# A nanobody against Gp35, mutation by mutation

The binder covered a surface of Gp35 formed by loops near the start of the chain, helices in its second half, and its C-terminal end. The target comes from an unclassified Caudoviricetes virus, and this sequence may be one domain of it.

Target: MPRKSEGAGSKLPPFFDRQKFLHQTRNMTQMEVAEVIGKSQSYISYIKSGKVEILTNDVTPLINQGFGRAEDYINEKYL

Starting nanobody: QVQLVESGGGLVQPGGSLRLSCAASGFLSSSFINSWVRQAPGEGFEWVSSISRRGNTYDGDSAKGRFTTSRDDAKNTLYLQMSNLQPEDTGVYYCATIDLEDILTGRYSWGQGTQVTVSS

Co-folded model of the target and the binder:
Amino acid sequence: MPRKSEGAGSKLPPFFDRQKFLHQTRNMTQMEVAEVIGKSQSYISYIKSGKVEILTNDVTPLINQGFGRAEDYINEKYL
Amino acid sequence: QVQLVESGGGLVQPGGSLRLSCAASGFLSSSFINSWVRQAPGEGFEWVSSISRRGNTYDGDSAKGRFTTSRDDAKNTLYLQMSNLQPEDTGVYYCATIDLEDILTGRYSWGQGTQVTVSS
């Protein structure tokens, strides 16, 4: 059986909310956020401007470092 | 771990209606999202619709205006009411759920599916 998350994931609405992400990282520099999530500073700029969708891999490292829980990043309309 | 069993599929003529059910072993209302997903022969999976913990529904393009998703929390059952069915709606329909804890892993719970065939 194929992995359903892979087959359906590209069509699902994004779960994570940009404003909640920015709130959870408000006391970090853009470089610090980039280092924690393993991305470039320009990627963080794209999150801020809404040019990229926030992915699970962008959120998990922040949670592991103590910056909120999964629900603290979820768009309220899905809650 | 939630077990999901779909039912209600069958053979129907174009323009017909079907109601699919998904019985769950765990509380559907405690999951982050409950969804209907379908797969046509030889194609990938297509998101049909979702319902949130609070009962808000979100429909994919193919479902808009024709399909209604609902959940009966007392019966712990997810429903998909389909109307004006067309041959393009043929496929296996699955219900799927994901708990908030699992969103970081991306692991959905899936049923085995129920076949819907729309043909003259």

All structures and changes in binding here were predicted by computer, and none was measured. Numbering runs sequentially along each chain, without an antibody scheme. Each step was made on, and compared with, the baseline, the best design up to then. The starting nanobody had no reliable placement on the target.

## Step 1. Y108W

Y108W, in CDR3, left predicted binding about the same and was dropped. With tyrosine or the larger tryptophan, the nanobody had no dependable pose, so there were no contacts to compare.

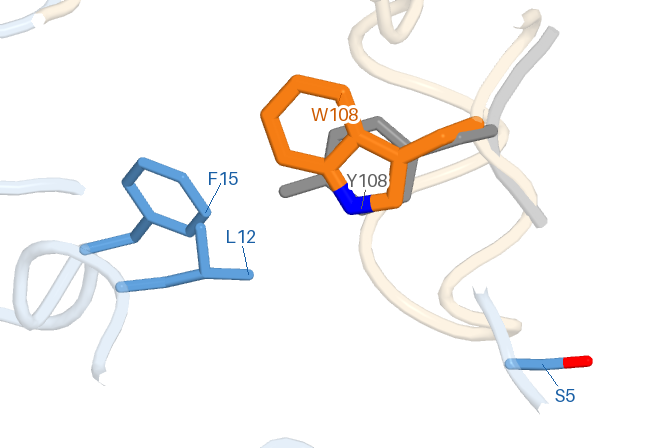
Y108W near target Ser5, Leu12 and Phe15, with the old side chain gray, the new one orange and the target's residues blue. Each close-up shows one of several predicted models, with close polar atoms joined by dashes; the discussion ignores those that don't recur across predictions.

## Step 2. L104W

L104W, also in CDR3, was expected to hurt. The pose stayed uncertain with the bulkier side chain, leaving the loss unexplained.

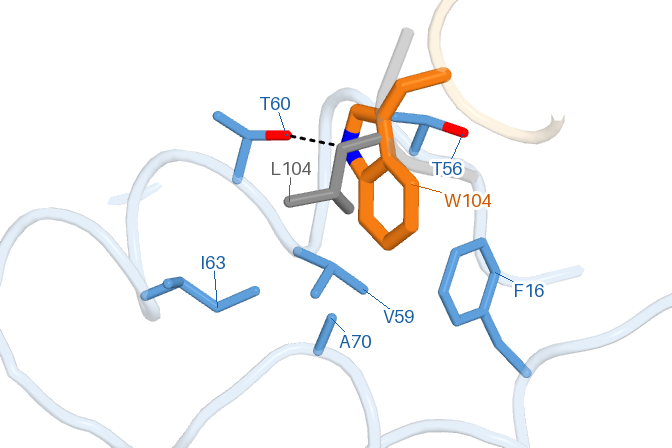
L104W near target Phe16, Thr56, Val59, Thr60, Ile63 and Ala70.

## Step 3. Y58D

By the model, Y58D in CDR2 made the nanobody more likely to bind, and it became the baseline. A definite pose appeared. Asp58 formed a salt bridge with target Lys77 and lay against target Tyr78, hydrogen bonding to it. A carboxylate can pair with both an amine and a hydroxyl, which probably helped fix the binder in place.

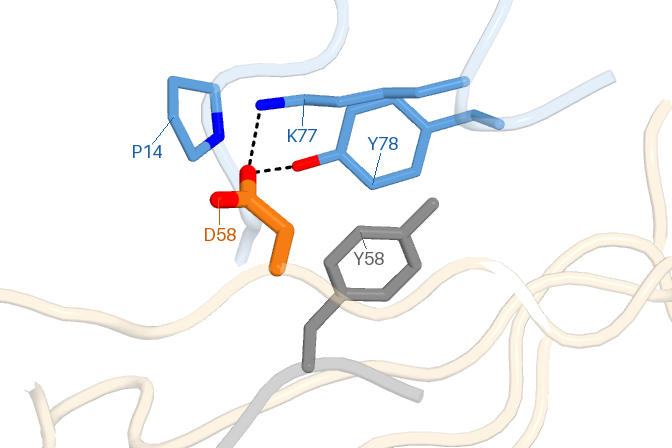
Y58D near target Pro14, Lys77 and Tyr78.

## Step 4. I103Q

The CDR3 mutation I103Q was expected to hurt. Ile103 had rested against target Phe15 and Ile74, and with glutamine the pose became unreliable. A polar amide presumably suited that hydrophobic patch poorly.

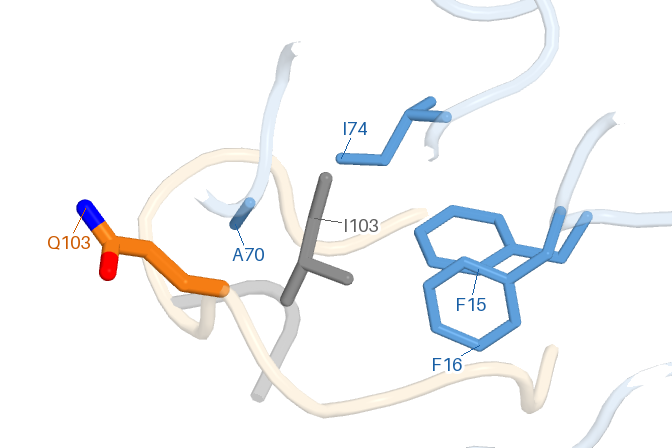
I103Q near target Phe15, Phe16, Ala70 and Ile74.

## Step 5. E101I, D102G and Y108W

Together, the CDR3 mutations E101I, D102G and Y108W made binding far more likely by the model, and all three entered the baseline. Position 101 made no lasting contact before or after, while Gly102 grazed target Thr56, which aspartate had not. Tyr108 had leaned on target Leu12; Trp108 lay against target Glu6 and Phe15 and hydrogen bonded to Glu6 and Thr56.

The pose moved. Binder Ile33 and Ile98 reached target Phe15, and binder Phe32 traded target Tyr78 for Leu79, while binder Trp47 and Ser52 lost contacts with target Lys11 and Lys77, respectively. Shedding charge or freeing the loop may have helped, but no single mutation could be credited.

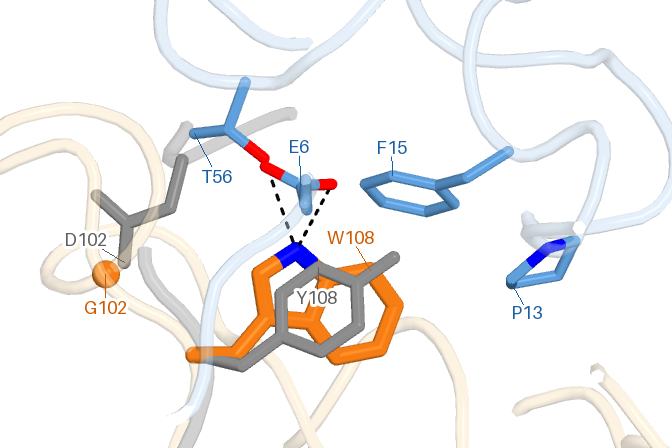
Y108W and D102G near target Glu6, Pro13, Phe15 and Thr56, with the old binder laid onto the new pose.

## Step 6. G102P

G102P was expected to hurt badly. Gly102 had only brushed target Thr56, yet with proline no trustworthy pose remained. Proline's ring restricts the backbone and may have denied CDR3 the shape it needed.

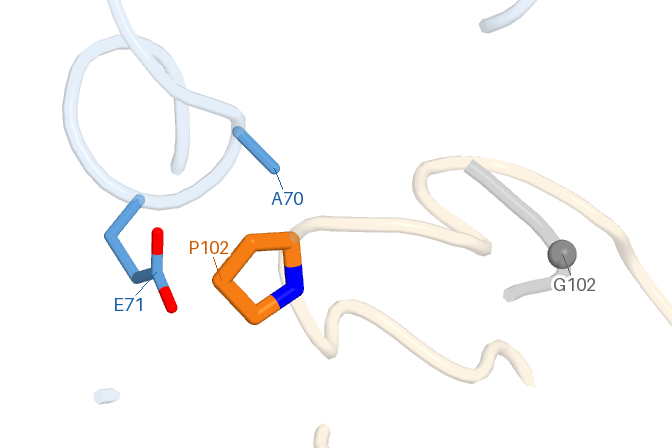
G102P near target Ala70 and Glu71, with the variant laid onto the earlier pose.

## Step 7. D99H, L104V and R107E

With D99H, L104V and R107E in CDR3, the design was much less likely to bind, by the model. Position 99 stayed off the target, and 107 still skimmed target Thr56. The shorter Val104 lost leucine's light touch on target Thr60, Ile63 and Asn64. Binder Ile103, though unchanged, left target Phe15 and Phe16, suggesting that the combination disturbed the loop.

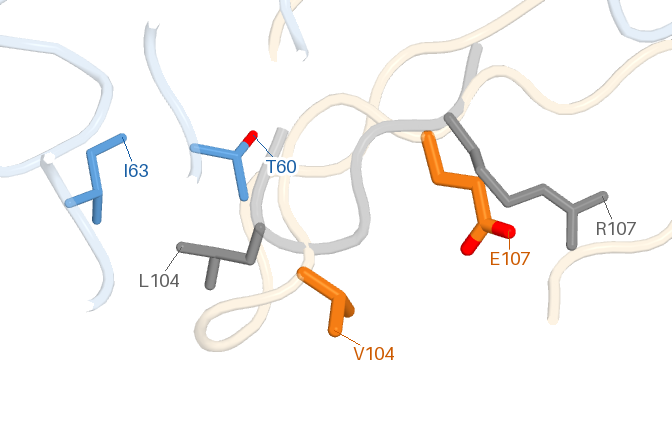
L104V and R107E near target Thr60 and Ile63.

## Step 8. I103G, L104I and G106L

I103G, L104I and G106L, all in CDR3, were expected to hurt greatly. Ile103 had nestled among target Phe15, Phe16, Ala70 and Ile74, its backbone hydrogen bonding to Thr60; glycine kept none of this. Ile104 touched as lightly as leucine had. Leu106, replacing a glycine that grazed the target, met Phe16, Thr56, Val59 and Ala70 and took over the Thr60 bond. That apparently could not compensate, and binder Trp108 also left target Phe15.

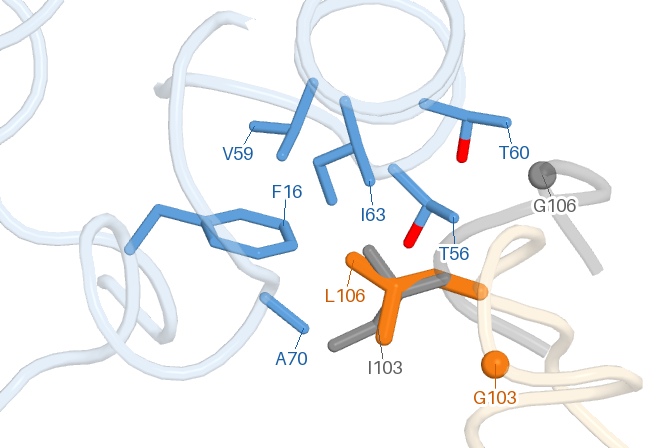
G106L and I103G near target Phe16, Thr56, Val59, Thr60, Ile63 and Ala70, with the old binder laid onto the new pose.

## Step 9. G106L

Alone, G106L made the nanobody far less likely to bind, by the model. Gly106 had skimmed target Thr56, Asn57 and Thr60, and leucine left the pose unresolved. The loop may have run too close to that helix to take a side chain without rearranging.

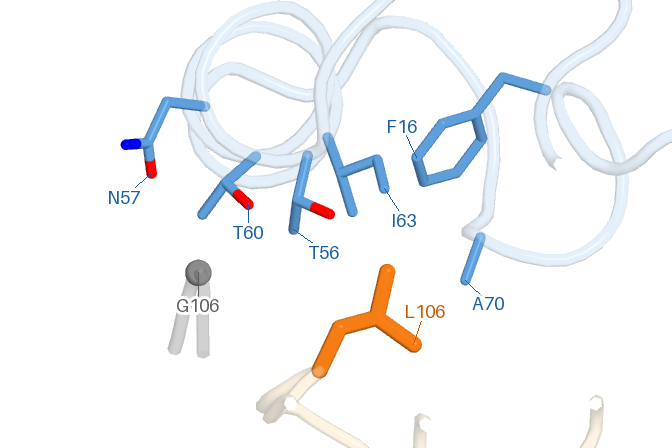
G106L near target Phe16, Thr56, Asn57, Thr60, Ile63 and Ala70, with the variant laid onto the earlier pose.

## Step 10. F32W

In CDR1, F32W was expected to hurt severely. Phe32 had fitted against target Phe15, Ile74 and Leu79, whereas tryptophan gave no dependable pose. The larger ring was probably too much for that hydrophobic space.

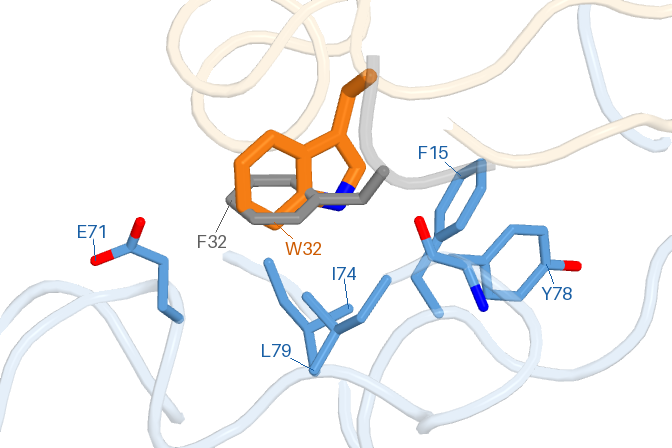
F32W near target Phe15, Glu71, Ile74, Tyr78 and Leu79.

## Step 11. D58E, I98E and W108Y

Combining D58E in CDR2 with I98E and W108Y in CDR3 made binding much less likely by the model. The pose dissolved, and with it the links from Asp58 to target Lys77 and Tyr78, Ile98 to Phe15, and Trp108 to Glu6, Phe15 and Thr56. A charge beside the target's Phe15 ring was a plausible cause, but the three effects could not be separated.

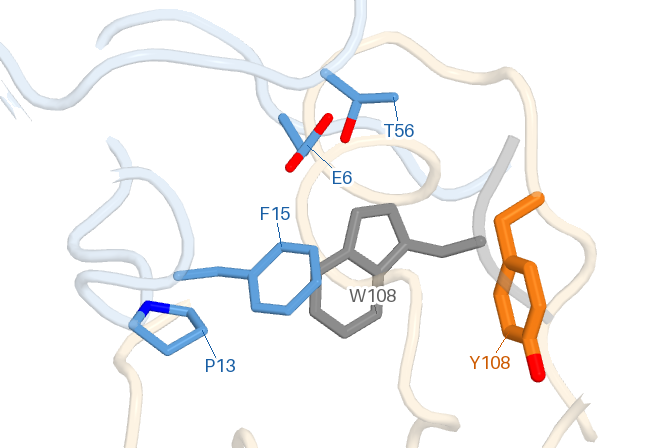
W108Y near target Glu6, Pro13, Phe15 and Thr56, with the variant laid onto the earlier pose.

## Step 12. S50T

The CDR2 mutation S50T was expected to do considerable harm. Ser50 had just reached target Pro13 and Tyr78; threonine pressed on Tyr78, and the pose shifted. Binder Arg54 gained a salt bridge to target Glu76, but binder Phe32 and Ile98 came off target Phe15. The added methyl seemed to lever the nanobody away from that ring.

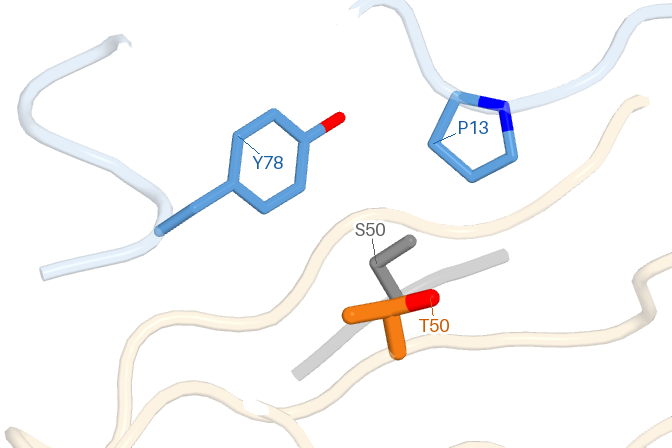
S50T near target Pro13 and Tyr78.

## Step 13. S52N, D58P and G102S

By the model, S52N and D58P in CDR2 with G102S in CDR3 left the design far less likely to bind. Asn52 exchanged serine's contact with target Tyr78 for hydrogen bonds to the backbone of target Lys77 and Leu79. Pro58 touched target Lys77 and Tyr78 but could not reproduce aspartate's polar bonds, and Ser102 lost target Thr56. Binder Ile98 also left target Phe15, and binder Ile103 lost its bond to target Thr60. These losses presumably outweighed the new bonds.

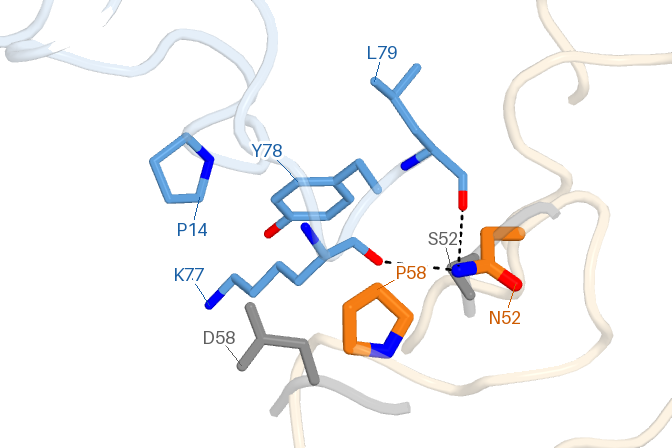
D58P and S52N near target Pro14, Lys77, Tyr78 and Leu79.

## Step 14. I98L

I98L, in CDR3, was expected to help and joined the baseline. Leucine kept isoleucine's contact with target Phe15 and also reached Thr56, although binder Trp108 left Phe15. Branching farther from the backbone may have let it fill this space better while staying hydrophobic.

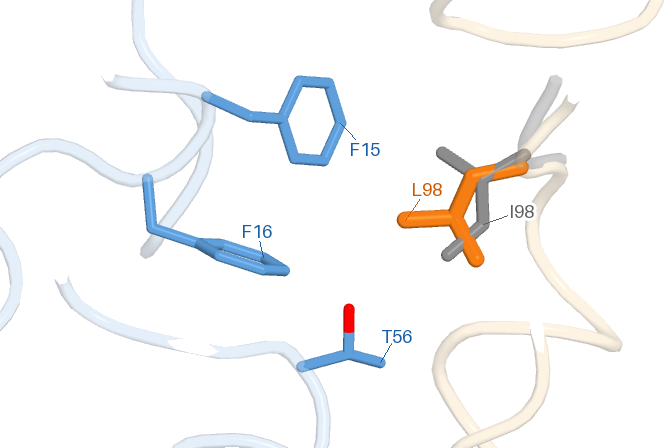
I98L near target Phe15, Phe16 and Thr56.

## Step 15. S31I, I103G and G106L

S31I in CDR1, with I103G and G106L in CDR3, made binding less likely by the model. Position 31 stayed clear of the target. Gly103 gave up isoleucine's contacts and merely brushed target Ile63, while Leu106 met target Phe16, Val59, Ile63 and Ala70 and bonded through its backbone to Thr60. The pose shifted, taking binder Phe32 off target Phe15. Leucine seemed only a partial substitute for Ile103.

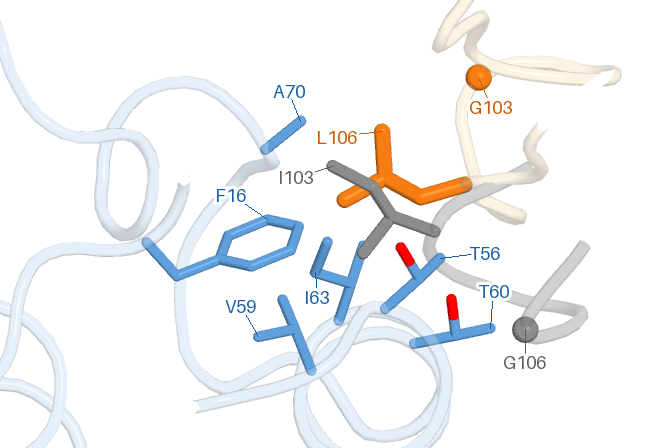
G106L and I103G near target Phe16, Thr56, Val59, Thr60, Ile63 and Ala70, with the old binder laid onto the new pose.

## Step 16. G106L

Repeated on the Leu98 baseline, G106L was expected to hurt greatly. Leucine made the same contacts as in step 15, far closer than glycine's, but the pose moved and binder Phe32 and Leu98 lost target Phe15. Local gains apparently came at the expense of the wider fit.

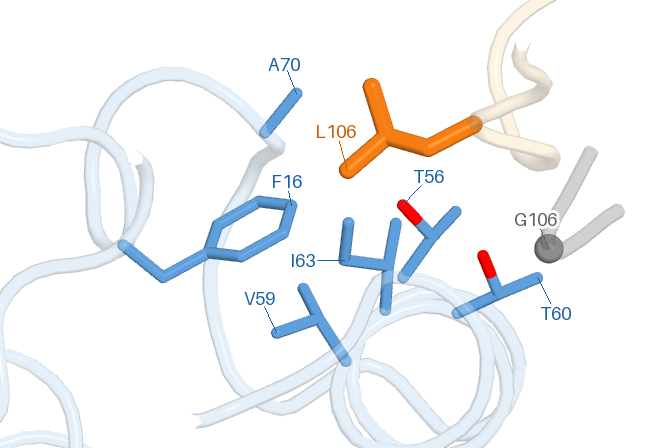
G106L near target Phe16, Thr56, Val59, Thr60, Ile63 and Ala70, with the old binder laid onto the new pose.

## Step 17. D99H

D99H alone made the design far less likely to bind, by the model, and left no reliable pose. Asp99 had no persistent target contact, so the interface did not explain this. It may have supported the shape of CDR3.

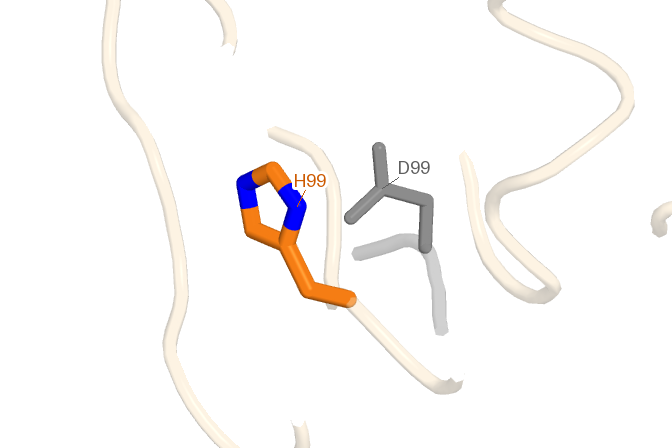
D99H, with no target residue close enough to be drawn.

## Step 18. I103G

On its own, I103G was expected to hurt badly. Glycine lost isoleucine's hydrophobic contacts and the bond to target Thr60, only grazing Asn64. The pose shifted, and binder Phe32 and Leu98 left target Phe15. As in step 4, the result suggested that Ile103 anchored the loop.

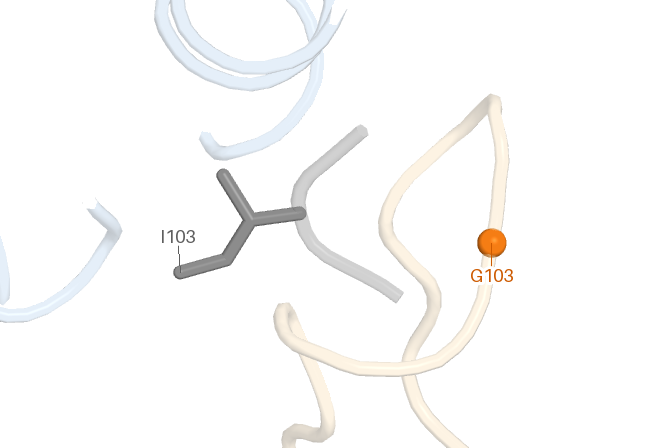
I103G, with the old binder laid onto the new pose and no target residue close enough to be drawn.

## The final design

The best design came from step 14 and carried Y58D, I98L, E101I, D102G and Y108W. By the model, it was far more likely to bind than the start, and its interface was predicted with confidence.

Final nanobody: QVQLVESGGGLVQPGGSLRLSCAASGFLSSSFINSWVRQAPGEGFEWVSSISRRGNTDDGDSAKGRFTTSRDDAKNTLYLQMSNLQPEDTGVYYCATLDLIGILTGRWSWGQGTQVTVSS

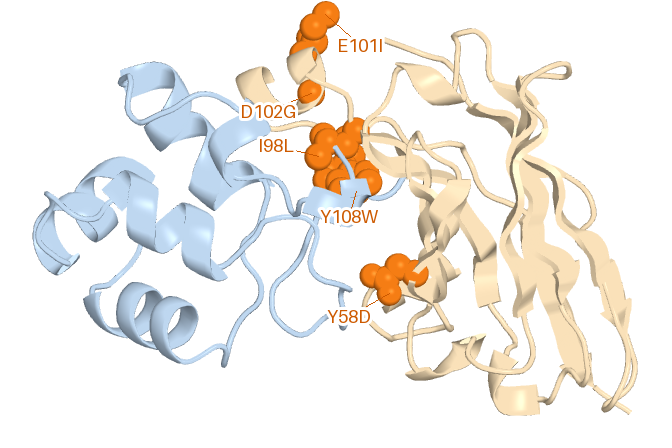
The final complex, with the target pale blue, the binder pale orange and side chains that differ from the start as orange spheres.

## What Gp35 wants from a binder

The predictions favored a close hydrophobic fit around target Phe15, supplied by binder Phe32, Ile33, Leu98 and Ile103. Phenylalanine suited position 32 better than tryptophan, and leucine suited 98 better than isoleucine. Isoleucine at 103, which also covered target Phe16, Ala70 and Ile74, was preferred to a polar or absent side chain.

Polar contacts bordered this core. Aspartate at binder position 58 paired with target Lys77 and Tyr78, and binder Arg54 bonded to the backbone of target Leu79. The backbones of binder Trp47, Ile103 and Leu104 bonded to target Lys11, Thr60 and Asn64, respectively. Binder Trp108 bonded to target Thr56, though it was never shown to help alone.

The predictions also favored keeping binder Ser50 and Gly106 small, retaining Asp99, and avoiding proline at 102. New contacts were generally a poor trade when they drew the nanobody away from target Phe15.